Designing a minibinder against prefoldin subunit 6

The target is prefoldin subunit 6 from saccharomyceta, a component of the prefoldin chaperone complex. The sequence used here may cover only one domain of the protein.

Target sequence: MAEVQRKLQELSEKYQSLQADLGTKVEARQKLESQQQENSTVKKEFDILDDDANIYKQIGPVLLKQDKTEAVMAVNGRLEFIDKQM

Starting minibinder, 68 residues: SSERDERWELFSPEERAVLERLFATDPGPYEQLRRLGIVSPEGYVREDKVEAFWELMRQLAAEALAAQ

The site centres on a target hairpin, in which strands running from Ile55 to Gln58 and from Val62 to Lys65 are joined by a turn containing Gly60 and Pro61. Neighbouring target helices contribute residues such as Asn39, Val42, Phe46 and Ala71. The binder pairs a short strand with one edge of the hairpin and its N-terminal loop with the other.

All structures and binding outcomes described here are computed predictions, and none comes from an experiment. Each mutant is made from the best design so far, called the reference, and compared with it. At first, the reference is the starting design.

What does M57L do in the binder's fourth helix, where Met57 rests against the target's Pro61? The mutant scores level with the reference and is not kept. Leucine still reaches Pro61, although binder Leu19 loses touch with it. Either nonpolar side chain seems able to cover this part of the proline ring.

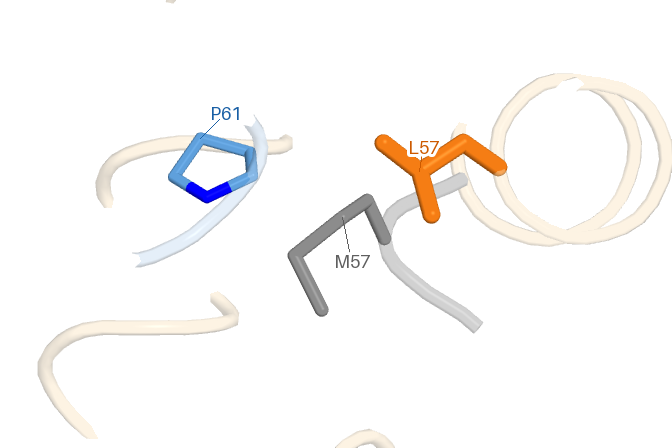
M57L beside target Pro61, with the old side chain in gray, the new one in orange and the target in blue. Here and below, any dashes link polar atoms that lie close in one sampled model; the text goes by what most predictions agree on, which may be fewer bonds.

Next door, binder Leu56 has no lasting contact with the target, so does adding a charge with L56R matter? Computed binding stays about the same, and leucine remains. Arginine finds no regular partner either, which probably explains the indifference.

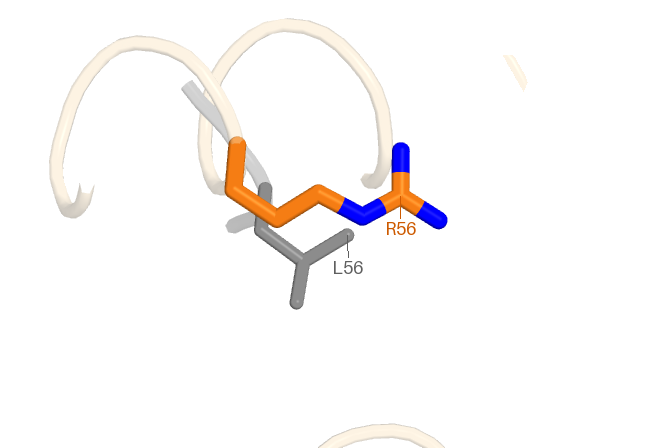
L56R, with no target residue close enough to be drawn.

Binder Glu42, in a loop, touches the target's Asn39, forms a salt bridge with Arg78 and hydrogen-bonds through its backbone to Lys57. How does the shorter, neutral E42N fare? It is predicted to be tolerated, with no gain to carry forward. Asparagine keeps the backbone bond, hydrogen-bonds to target Asn39 and meets Val42, while binder Arg4 slips off target Leu64. The new contacts may offset the lost salt bridge, or the bridge may be worth little.

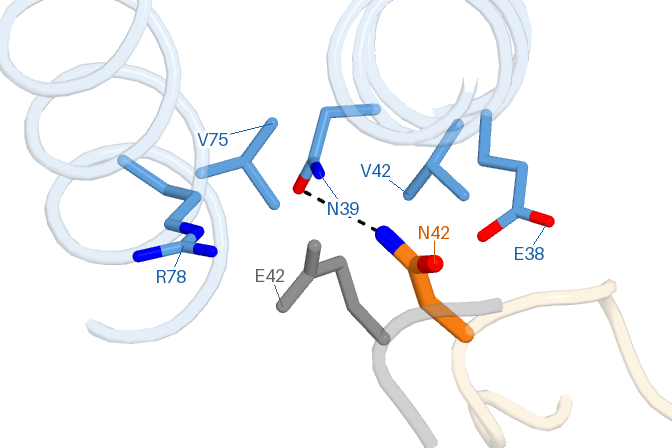
E42N among target Glu38, Asn39, Val42, Val75 and Arg78.

In the binder's third helix, Tyr30 leans on the target's Gln58. What happens when Y30S removes the ring? Predicted binding hardly moves, so the reference stands. Serine hydrogen-bonds to the same glutamine, suggesting that a small polar contact can substitute for the ring's packing.

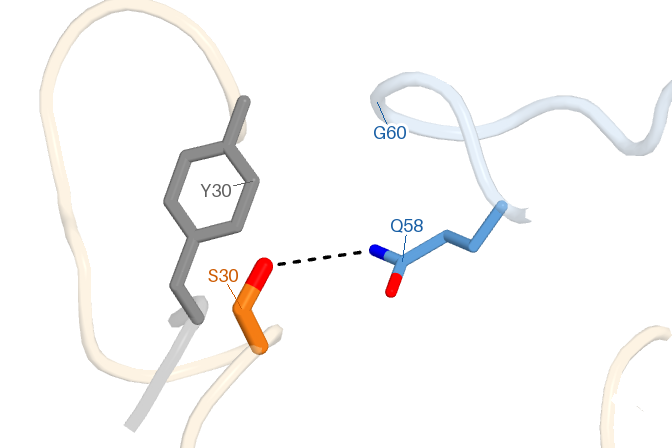
Y30S near target Gln58 and Gly60.

Does E3D matter in the N-terminal loop, where binder Glu3 pairs its backbone with that of target Lys65? There is neither a predicted gain nor a loss, and the replacement is dropped. Aspartate preserves the pairing, as one might expect of a bond that uses no side-chain atoms. Binder Ser2 loses its hydrogen bond to target Gln66 at no apparent cost.

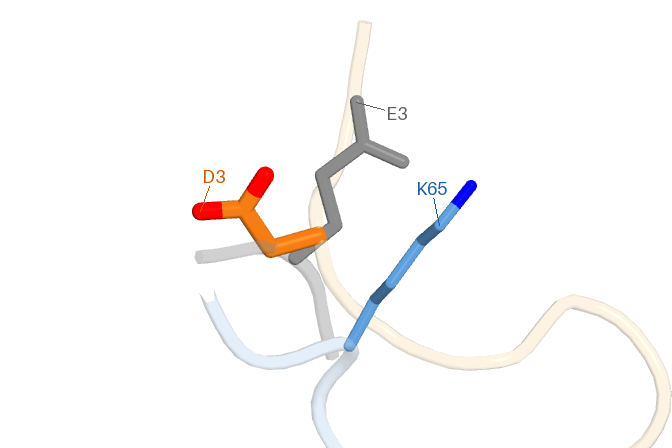
E3D next to target Lys65.

Tyr44, on the binder's strand, nestles among the target's Phe46, Ile55, Lys57, Ala71 and Val75. What follows from Y44M? This mutant scores alongside the reference, and tyrosine stays. Methionine retains target Phe46, Ile55 and Lys57 but gives up Ala71 and Val75, and the backbone bond from binder Glu42 to target Lys57 disappears. A flexible nonpolar chain apparently fills enough of this hollow.

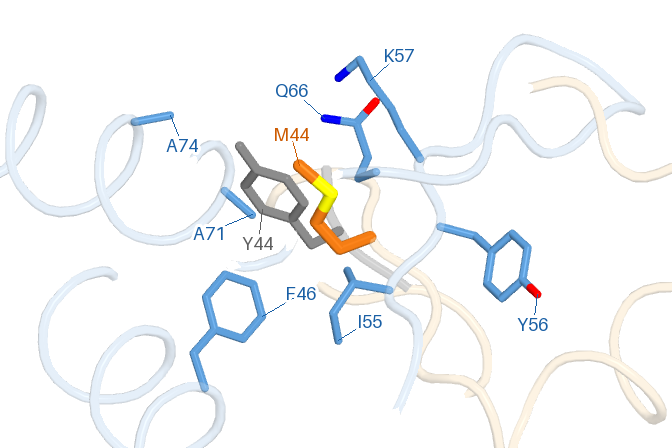
Y44M with nearby target residues, including Phe46, Ile55, Lys57 and Ala71.

Returning to binder Glu3 and its backbone bond with target Lys65, what about the branched, nonpolar E3I? Computed binding is essentially unchanged, and so is the reference. The pairing survives, though binder Ser2 loses its bond to target Gln66 and binder Glu47 its backbone bond to target Asn54. Together with E3D, this suggests that position 3 contributes mainly through its backbone.

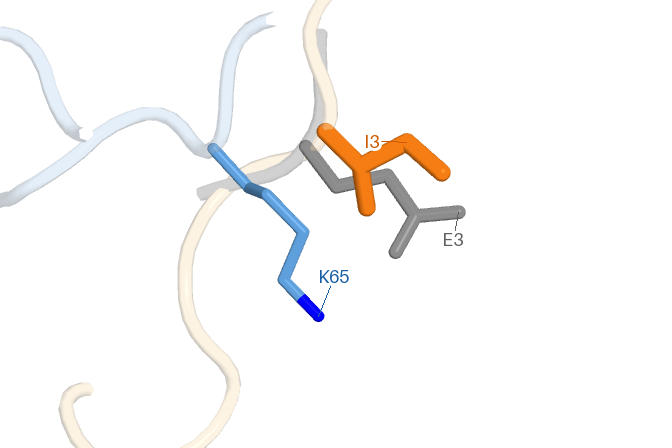
E3I next to target Lys65.

Glu20, in the binder's second helix, only grazes the target's Pro61. Does removing its charge with E20Q change anything? The replacement is predicted to be neutral and is set aside. Glutamine is just as peripheral, so the charge here probably has little bearing on the interface.

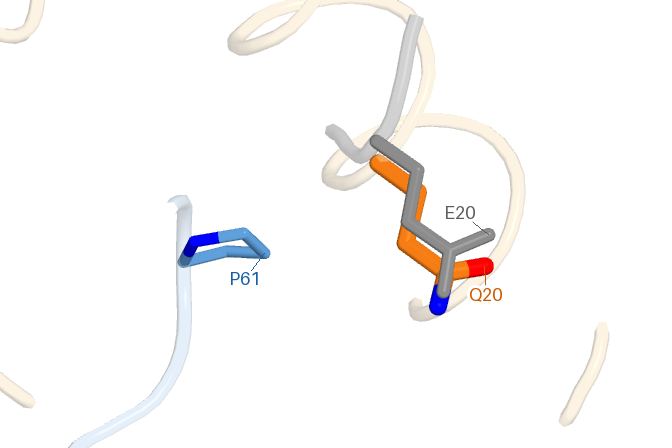
E20Q near target Pro61.

On the binder's strand, Gly43 shares a backbone hydrogen bond with target Gln58. What comes of giving it a side chain through G43E? The mutant scores about even with the reference, which keeps its glycine. Glutamate maintains the pairing and lies against target Lys57, forming a salt bridge. Meanwhile, binder Ser2 and Arg4 lose contact with target Gln66 and Val62, respectively. These changes may cancel, or the bridge may barely repay the cost of taking charges out of water.

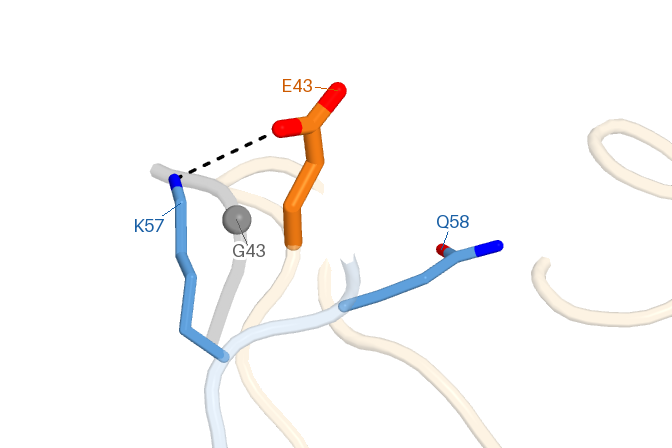
G43E beside target Lys57 and Gln58.

Glu47, in the binder's fourth helix, hydrogen-bonds to target Asn54 through both backbone and side chain, and also touches Tyr56. How does its amide counterpart, E47Q, compare? Computed binding holds steady, and the replacement is not adopted. Glutamine keeps the bonds to Asn54 and trades packing against Tyr56 for a hydrogen bond, seemingly an even exchange.

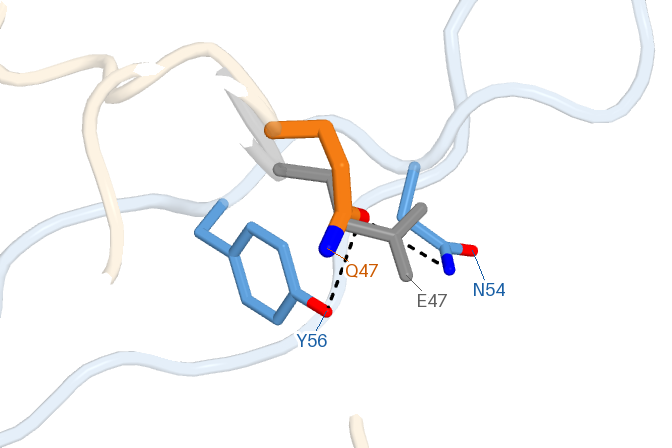
E47Q with target Asn54 and Tyr56.

And if E47N puts a shorter amide in place of that glutamate, next to target Asn54 and Tyr56? This too is predicted to be tolerated, without displacing the reference. Only the backbone bond to Asn54 remains. Since all the residues tried here share that bond, it probably matters more than their side-chain contacts.

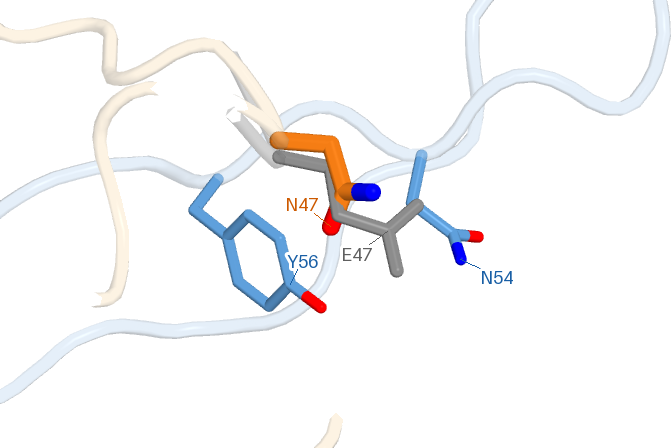
E47N with target Asn54 and Tyr56.

Phe53, also in the binder's fourth helix, lies across the target's Gln58, Pro61 and Leu63. What does the extra hydroxyl of F53Y bring? Predicted binding is much the same, and phenylalanine is retained. Tyrosine preserves the ring contacts and adds hydrogen bonds to Gln58 and the backbone of Pro61. Such bonds replace ones made with water, which may be why they yield no net benefit.

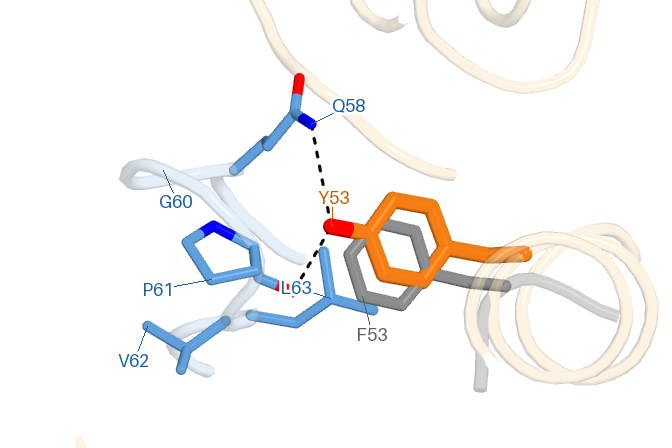
F53Y among target Gln58, Gly60, Pro61, Val62 and Leu63.

In the binder's first helix, Trp8 covers target Pro61 and Val62. How does shrinking it with W8V turn out? The mutant scores on a par with the reference and goes no further. Valine reaches only Val62, and binder Arg4 loses its own contact with that residue. The contacts do not explain why this smaller footprint costs so little.

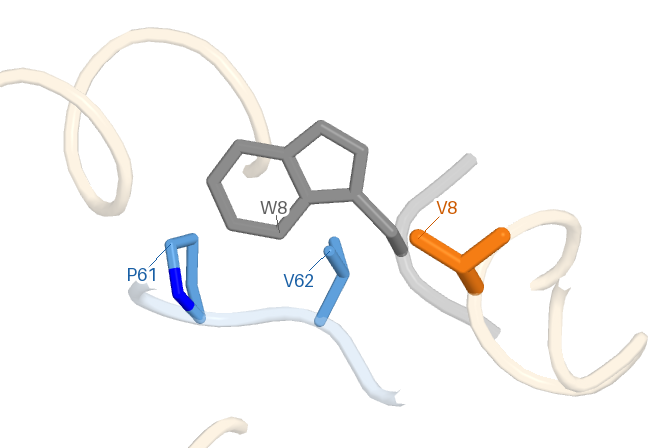
W8V beside target Pro61 and Val62.

What if binder Glu20, at the fringe of target Pro61, keeps its charge but is shortened by E20D? No appreciable change in binding is predicted, so glutamate stays. Aspartate likewise just brushes the proline, and the bond from binder Ser2 to target Gln66 drops out. As with E20Q, the position seems too marginal for a modest change to register.

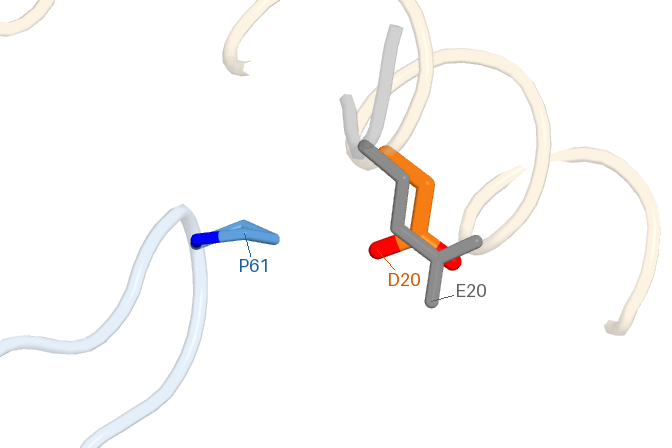
E20D near target Pro61.

Asp5, in the binder's N-terminal loop, sits against target Leu63 and pairs with its backbone. What is the effect of D5V? Computed binding remains about where it was, and the replacement is left behind. Valine makes only glancing contact with target Leu63 and Leu64. The backbone bonds at binder positions 3 and 5 are lost, as is the contact of binder Arg4 with target Val62. It is unclear from the contacts why this loosening goes unpenalized.

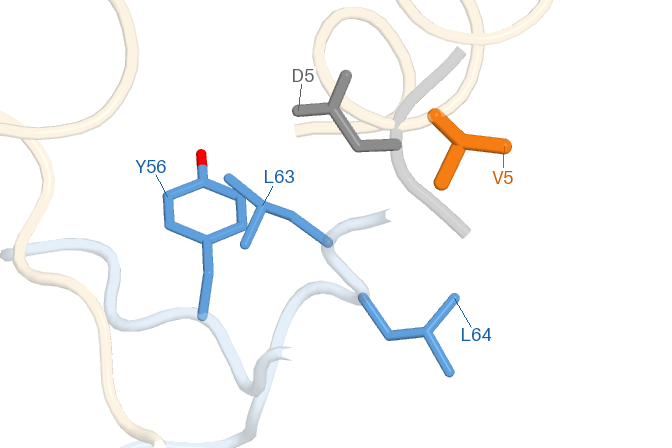
D5V near target Tyr56, Leu63 and Leu64.

Back at binder Glu42, with its contact to target Asn39, salt bridge to Arg78 and backbone bond to Lys57, what does the nonpolar E42L do? It is predicted to boost binding, and this mutant becomes the reference. Leucine's only consistent contact in this model is the backbone bond, and binder Arg46 also loses its salt bridge to target Glu45, so the contacts alone do not explain the gain. Because E42N removes the charge without benefit, leucine's nonpolar character may be what suits this spot beside the target's helices.

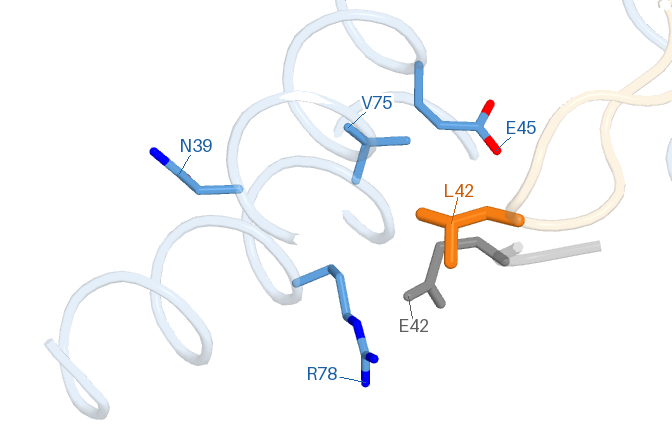
E42L among target Asn39, Glu45, Val75 and Arg78.

With Leu42 in place, what does R4L do in the binder's N-terminal loop, where Arg4 lies over target Val62 and Leu64? Computed binding goes up, and the replacement is carried forward. Leucine touches the same residues, while binder Glu47 picks up contact with target Tyr56 and binder Tyr44 loses target Ile55. A likely reason is that leucine matches this nonpolar patch without bringing a charge alongside it.

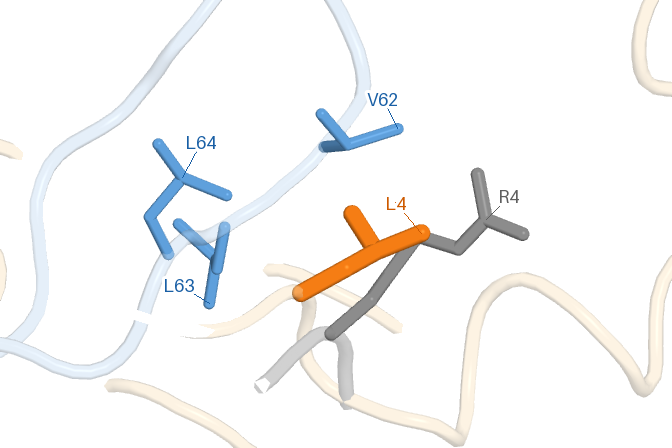
R4L beside target Val62, Leu63 and Leu64.

The best design overall is R4L/E42L, which scores far above the starting design and has a confidently predicted interface.

Final sequence: SSELDERWELFSPEERAVLERLFATDPGPYEQLRRLGIVSPLGYVREDKVEAFWELMRQLAAEALAAQ

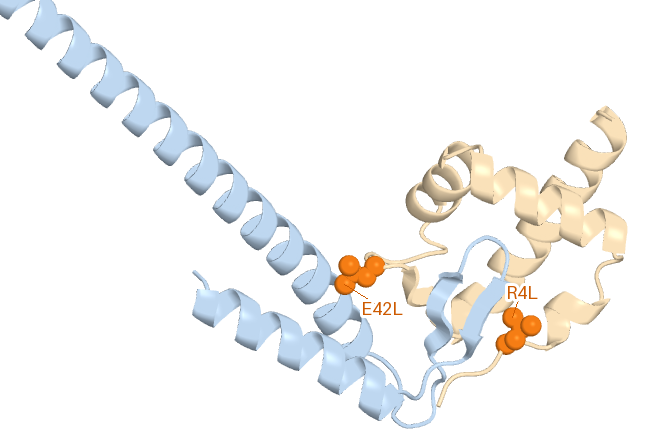
The whole final complex, with the target in pale blue, the binder in pale orange and the side chains changed by R4L/E42L as orange spheres.

The predictions favor a binder that pairs with both edges of the target's hairpin. Binder Gly43, Val45 and Glu47 make backbone bonds to target Gln58, Tyr56 and Asn54, while binder Glu3 and Asp5 do the same with target Lys65 and Leu63. Side-chain identity appears flexible at positions 3, 5, 43 and 47, although valine at 5 loosens the pairing.

Around this framework, the modelled interface relies on nonpolar and aromatic side chains. Binder Trp8, Leu19, Phe23, Phe53 and Met57 surround target Pro61, and binder Val45, Val50, Phe53 and Trp54 cover target Leu63. Binder Tyr44 fits between the hairpin and the target's helices. Valine at 8, methionine at 44, tyrosine at 53 and leucine at 57 are each tolerated singly.

The predicted gains come from leucine at binder position 4, over target Val62 and Leu64, and at position 42, which in the final model lies against target Glu38, Asn39 and Val42. The predictions argue against keeping the original charged residues at these positions, and against counting on extra hydrogen bonds or salt bridges, since those introduced at binder positions 30, 43, 47 and 53 leave computed binding about the same.